The target was a peroxiredoxin from Actinomycetota.

Target sequence: MPEIGDIAPDFTLKETFDTSVTLSDYRGKQNVLLFFHPFSYTEICEGEICELRDDARYERDDLVILNVACDAWPIRQAYKEQLGANGVFLADFWPHGVASKAYGVFDEEWGTCMRGTFLIDMEGVIREKTVNMFIGDRRDQSNYLDSLS

Starting binder: GTMTAKDLLNLLLKAAREIAGNDPEFIQIGREFYERFMDDVGRDPEKDLDVVLTEEEKGHAERILAQAKLYLRIQLKRKNQ

Structure prediction before any mutation:
Amino acid sequence: MPEIGDIAPDFTLKETFDTSVTLSDYRGKQNVLLFFHPFSYTEICEGEICELRDDARYERDDLVILNVACDAWPIRQAYKEQLGANGVFLADFWPHGVASKAYGVFDEEWGTCMRGTFLIDMEGVIREKTVNMFIGDRRDQSNYLDSLS
Amino acid sequence: GTMTAKDLLNLLLKAAREIAGNDPEFIQIGREFYERFMDDVGRDPEKDLDVVLTEEEKGHAERILAQAKLYLRIQLKRKNQ
């Protein structure tokens, strides 16, 4: 699992059939809030995502939210649409959990990622980390952006 | 057991029929999940139907099938609203 001060592991994940997102493409452009959650369409995950959607702190041009789960991209997009959620929804689905494993948040028993949040600055450095490795533990979301001005 | 690409296609079409009957829109969803799987693993969806999947590909096929079933139910629910 990467630590605060480490260079964030790079990845490329599908957003849609025709589009993918590579983390390192944000260097020099935006800070990244990388947000892993176990499943689309579950109550705790929905609560966390809607809280991000409804919080004005995330309405800034120098920040992108990358919302990642181990579901296929059609599920990811249908979920985003249902929630009216902000950010970019990505599928860590093939190879299965590749980004989640690089971030140390993949759970082999559940076959999906746990609740990991990483704030990555414009130099690609991890500045904040909140990780709950139990699927039932909702994250405290009050401090994700503390290292940003 | 062994699984061919054709076996996966047939399972996806069966899932679409079980969830939504013979509705052409839902049958097409099943075909699209098959095509996405074949693209993921670098195979031709028309020419490689008889290819036996590797263990890694079979694991992905099982996940694709589960995701397709979920997606079909979501789309059916939206259609009925």
């Amino acid at each position: 699992m990467p630590e605060i001060g480490d260079i964030a592991p790079d990845f490329t994940l599908k957003e849609t059939f025709d589009t993918s997102v590579t983390l390192s493409d944000y260097r020099g452009k935006q800070n990244v809030l990388l947000f892993f959650h176990p499943f689309s369409y579950t109550e705790i995950c929905e609560g966390e995502i809607c809280e991000l959607r409804d919080d004005a702190r995330y309405e800034r041009d120098d920040l992108v939210i990358l919302n990642v789960a181990c579901d296929a991209w059609p599920i990811r997009q249908a979920y985003k649409e249902q929630l009216g959620a902000n950010g970019v929804f990505l599928a860590d689905f093939w190879p299965h959990g590749v980004a989640s494993k690089a971030y140390g948040v993949f759970d082999e028993e559940w076959g999906t990622c746990m609740r990991g949040t990483f704030l990555i600055d414009m130099e690609g450095v991890i500045r904040e980390k909140t990780v709950n490795m139990f699927i039932g533990d909702r994250r405290d979301q009050s401090n994700y952006l503390d290292s940003l001005s | 057991g062994t699984m061919t690409a054709k076996d996966l296609l047939n399972l996806l079409l069966k899932a679409a029929r079980e969830i939504a009957g013979n509705d052409p829109e839902f049958i097409q969803i099943g075909r699209e999940f098959y095509e996405r799987f074949m693209d993921d693993v670098g195979r031709d969806p028309e020419k490689d139907l008889d290819v036996v999947l590797t263990e890694e590909e079979k694991g992905h096929a099982e996940r694709i099938l589960a995701q397709a079933k979920l997606y079909l139910r979501i789309q059916l629910k939206r259609k009925n609203q």

The structures and outcomes described here were computed with a structural model and, though plausible, were not verified by measurement.

The first variant, I64M/Q75M, was predicted to leave the binder holding the target more tightly. In the binder's third helix, M64 lay against target F93 just as isoleucine had, while M75 grazed target A78, where glutamine had made no steady contact. Flexible methionines may have fitted these nonpolar surfaces better, though neither could be credited alone. Both were carried forward.

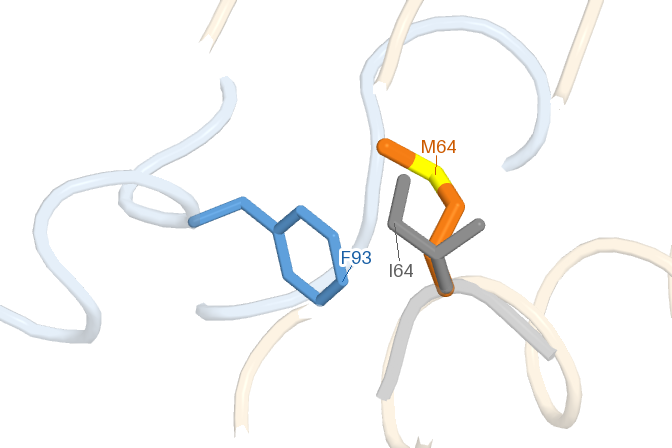
I64M beside target F93, with the old side chain in gray, the new one in orange and the target in blue. The close-ups each come from a single predicted structure, whose polar contacts are dashed; the text follows the consensus of the predictions, so the two can differ.

After D40I/I74L, the predicted affinity was far lower than that of the running best. Binder D40, in the second helix, had rested on target W94 and made a backbone hydrogen bond to it, while binder I74 had met target Y41. The variant could not be placed reliably on the target, so the damage could not be traced to either mutation.

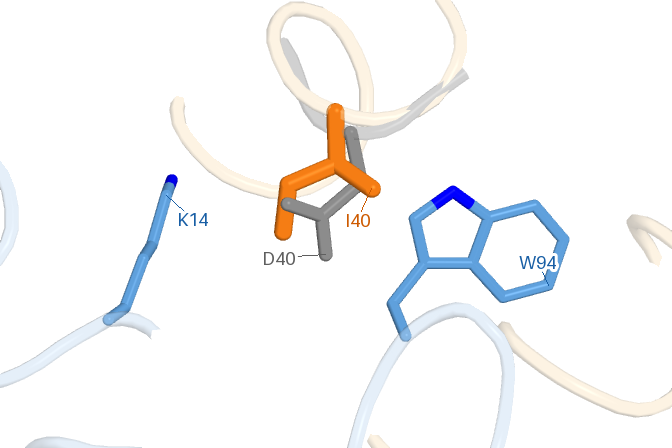
D40I laid onto the earlier design's pose, near target K14 and W94.

Variant R78E behaved in the model as a weaker binder. The arginine, late in the third helix, had formed a salt bridge with target E81, touched target A78 and hydrogen-bonded to its backbone. Glutamate kept none of this, probably because it cannot donate that hydrogen bond and carries the same charge as E81.

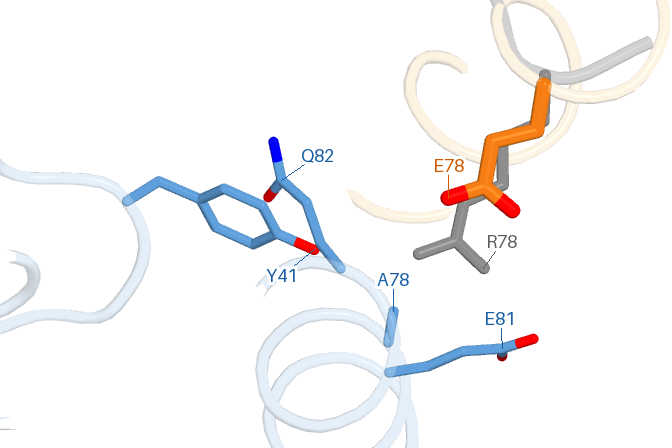
R78E with target Y41, A78, E81 and Q82.

For H60L/I74F, the computed strength of binding shrank sharply. On the third helix, H60 had leaned on target F93 and W94, and I74 on target Y41. Leucine removed a polar ring and phenylalanine added bulk, either of which might have spoiled the fit, but no dependable pose emerged to show how.

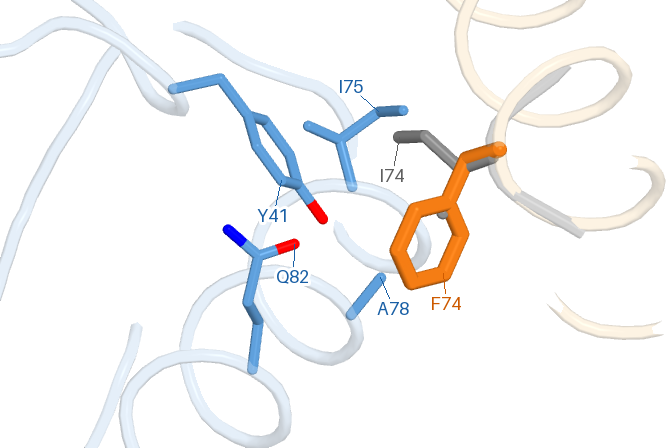
I74F laid onto the earlier design's pose, among target Y41, I75, A78 and Q82.

The modeled complex suggested that G1S/L8F/K14E tightened binding relative to the running best. These binder positions, at the N-terminus and in the first helix, had no lasting contact with the target before or after, so the contacts did not explain the gain. All three mutations joined the running best.

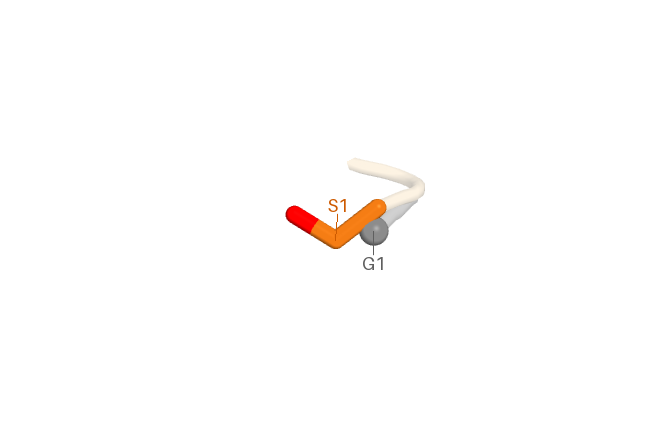
G1S, with no target residue close enough to be drawn.

Q67L was expected to leave the binder gripping the target far less tightly. From the middle of the third helix, the glutamine had nestled against target D71, A72, I75 and F93, hydrogen-bonding to D71 and the backbone of A72. Leucine is similar in size but cannot form those bonds, which may be why the model found no convincing placement for the variant.

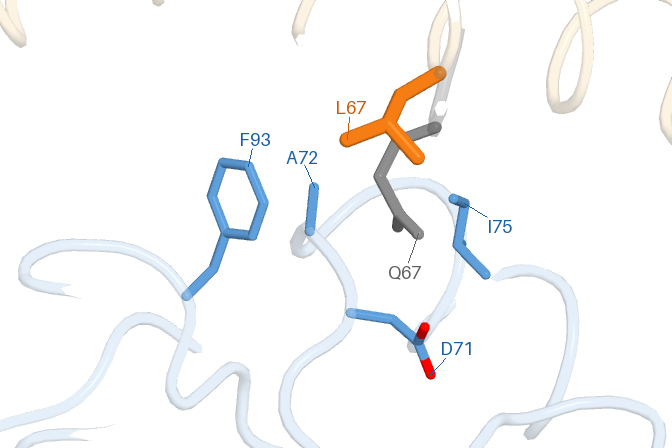
Q67L with target D71, A72, I75 and F93.

After R36Y, the modeled affinity was higher. In the running best, this second-helix arginine had touched target W73 and P74; tyrosine kept both and also reached target F17. An aromatic ring plausibly suited this cluster of nonpolar rings better than a flexible, charged chain. The mutation was kept.

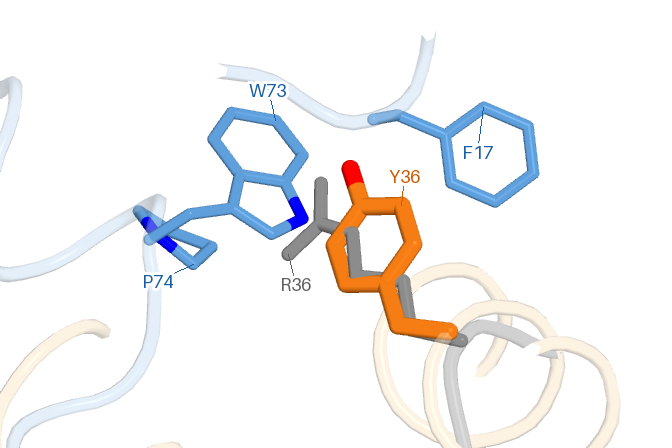
R36Y with target F17, W73 and P74.

Variant F33L came out of the prediction as a poorer binder. The phenylalanine, a helical turn from binder Y36, had sat against target P74, which leucine only brushed. Both side chains are hydrophobic, so the reach and flat face of the ring seemed to matter.

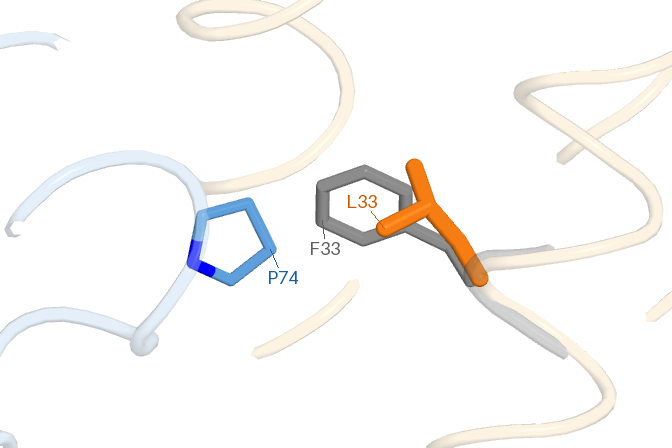
F33L next to target P74.

For D40Y/Y71A, the predicted strength of binding fell steeply, and the binder settled into a different pose. Its position 40 gave up target W94 for a glancing contact with target E109. Binder A71 still met target P74 and I75, as the tyrosine had, but offered a much smaller side chain. Added bulk at one site or lost bulk at the other could have driven the shift.

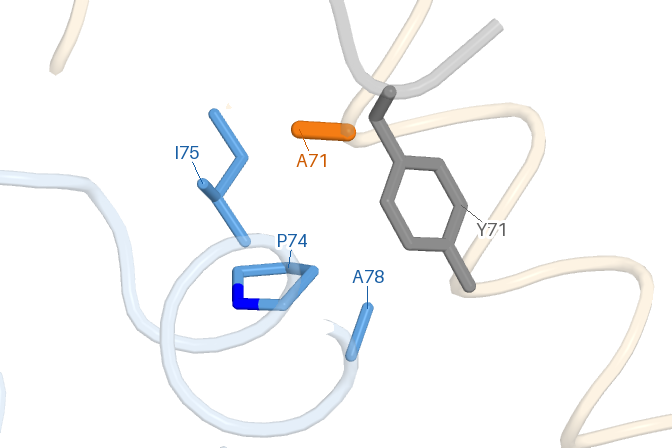
Y71A with target P74, I75 and A78.

Modeling suggested that F33M/D40M/Y71M greatly loosened binding compared with the running best. Binder F33 and Y71 had both covered target P74, with Y71 also on target I75, while binder D40 had held target W94. No trustworthy pose remained. Taking both rings away from the proline was a plausible cause, though it could not be separated from the change at position 40.

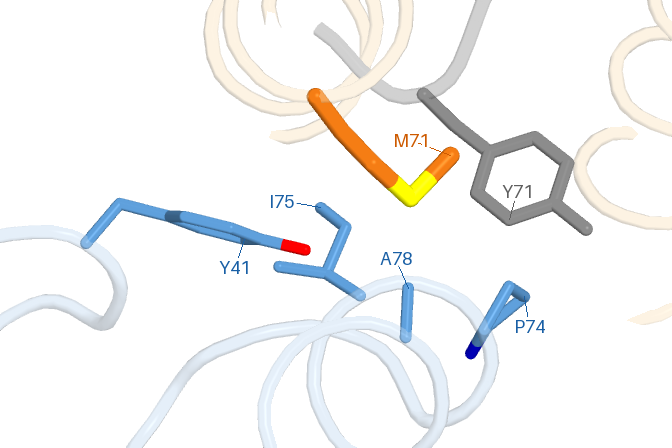
Y71M with target Y41, P74, I75 and A78.

Q67M/I74L was predicted to leave the binder much more loosely attached. M67 still lay against target D71, A72, I75 and F93, but without glutamine's hydrogen bonds. Binder L74 lost isoleucine's contact with target Y41 and only skimmed target I75. Together with Q67L, this suggested that filling the space at position 67 was not enough, although I74L may have shared the blame.

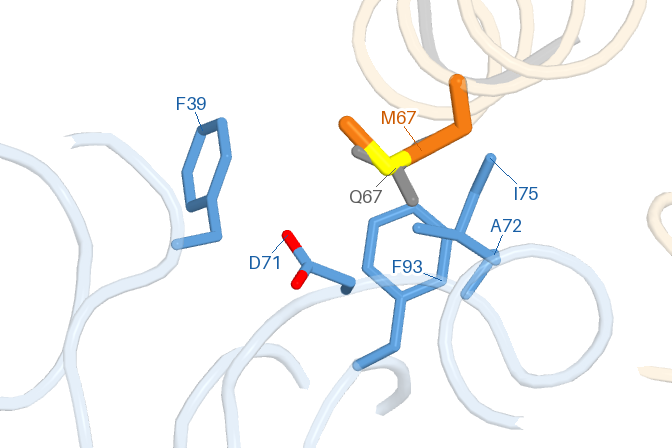
Q67M with target F39, D71, A72, I75 and F93.

After G42K, the computed affinity was about the same. Neither glycine nor lysine at this binder loop position engaged the target steadily, so the added charge apparently had no partner there. The mutation was not carried forward.

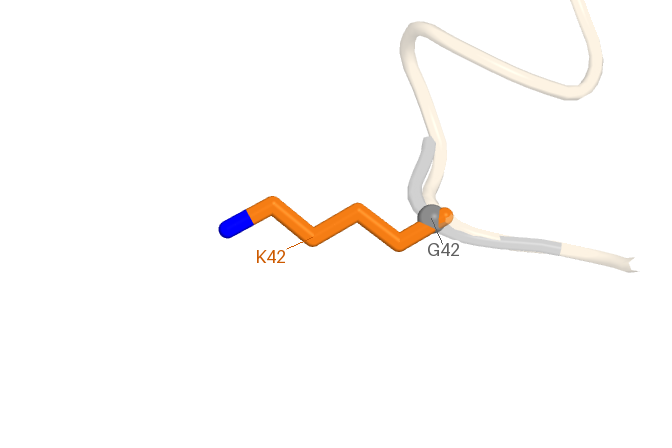
G42K, with no target residue near enough to appear.

Variant D40W/R78Y behaved in the model as a badly compromised binder, with no reliable placement on the target. Tyrosine could not reproduce the salt bridge from binder R78 to target E81, and tryptophan may have been too large for the spot where binder D40 had met target W94. Their separate effects remained unknown.

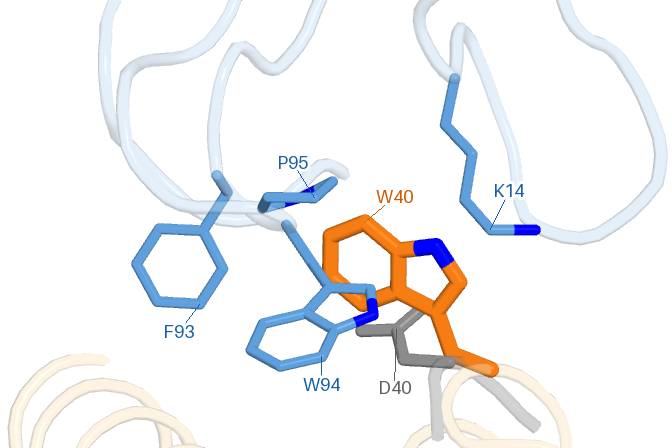
D40W laid onto the earlier design's pose, near target K14, F93, W94 and P95.

For D39P, the predicted strength of binding persisted roughly unchanged. Proline kept this second-helix position against target F17, but the aspartate's salt bridge to target K14 disappeared, as did the contact between binder V41 and target W94. Those interactions therefore seemed dispensable. The running best retained D39.

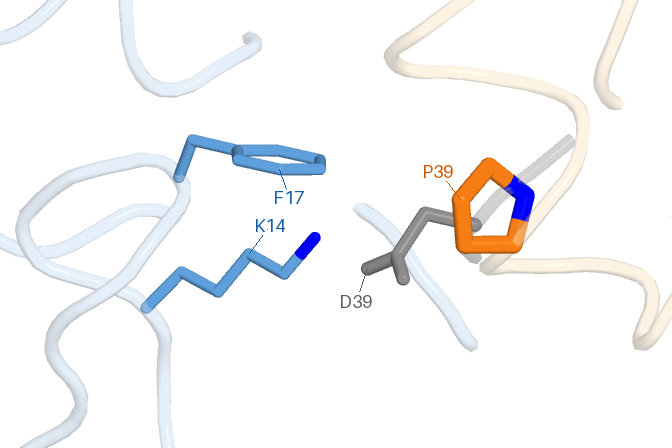
D39P with target K14 and F17.

The modeled complex indicated that Y36A/D40S bound far more loosely than the running best. Binder A36 scarcely reached target F17 and W73 and lost target P74, whereas S40 preserved both the packing and the backbone hydrogen bond with target W94. This pointed to the missing tyrosine ring as the likelier cause, without isolating it. A new contact between binder Y71 and target A78 did not compensate.

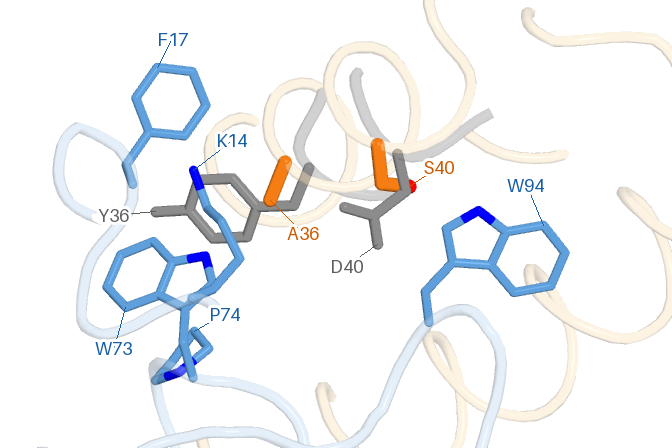
Y36A and D40S with target K14, F17, W73, P74 and W94.

E56W/H60F was expected to leave the binder with a much weaker hold. The new third-helix rings met the same partners as before, W56 against target W94 and F60 against target F93 and W94, while binder Q67 slipped off target I75. These modest changes did not explain so large a loss, though the bulkier rings may have disturbed how the helix sat.

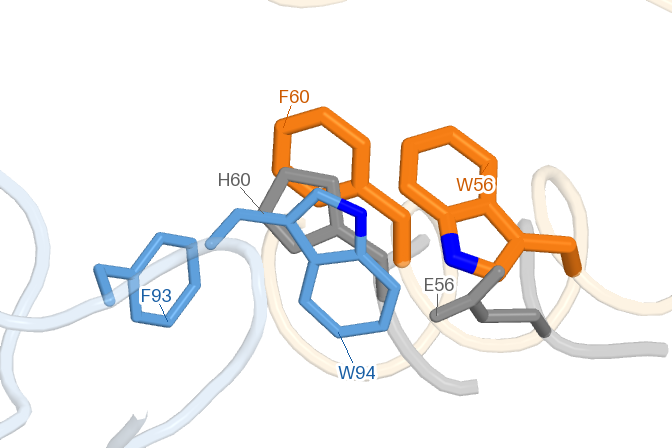
H60F and E56W with target F93 and W94.

The best design overall combined G1S/L8F/K14E/R36Y/I64M/Q75M. It was predicted to bind far better than the starting binder, with a confidently modeled interface.

Final binder: STMTAKDFLNLLLEAAREIAGNDPEFIQIGREFYEYFMDDVGRDPEKDLDVVLTEEEKGHAERMLAQAKLYLRIMLKRKNQ

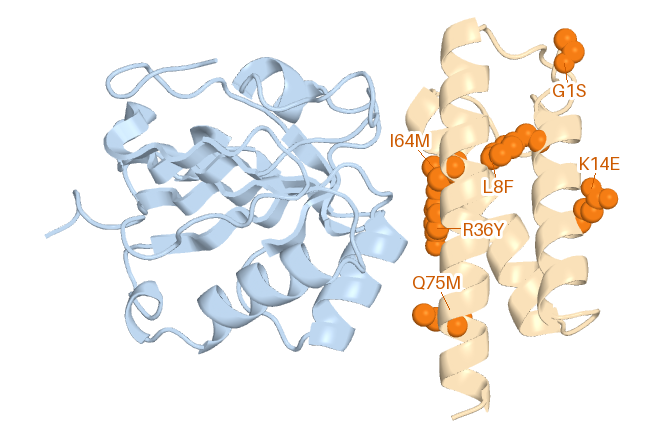
The whole final complex, with the target in pale blue, the binder in pale orange and side chains that differ from the start as orange spheres.

Against this target, the predictions favored an interface carried by the binder's second and third helices, with aromatic side chains around target P74. Tyrosine at binder position 36 also covered target F17 and W73, and phenylalanine at 33 outperformed leucine. Binder Y71 completed that group, though it was only changed alongside other residues. Polar anchors were favored too: glutamine at 67 to hydrogen-bond with target D71 and A72, and arginine at 78 to pair with target E81 and the backbone of target A78.

Around target F93 and W94, the preferred binder kept a small residue at 40, along with E56, H60, R63 and M64, and farther along it set I74 against target Y41. These preferences were less certain, resting on contacts and combined mutations. The predictions argued against shrinking the rings around target P74, making binder position 67 nonpolar or putting a negative charge at binder position 78, and, more tentatively, against replacing binder I74 or crowding target W94 with larger hydrophobic side chains.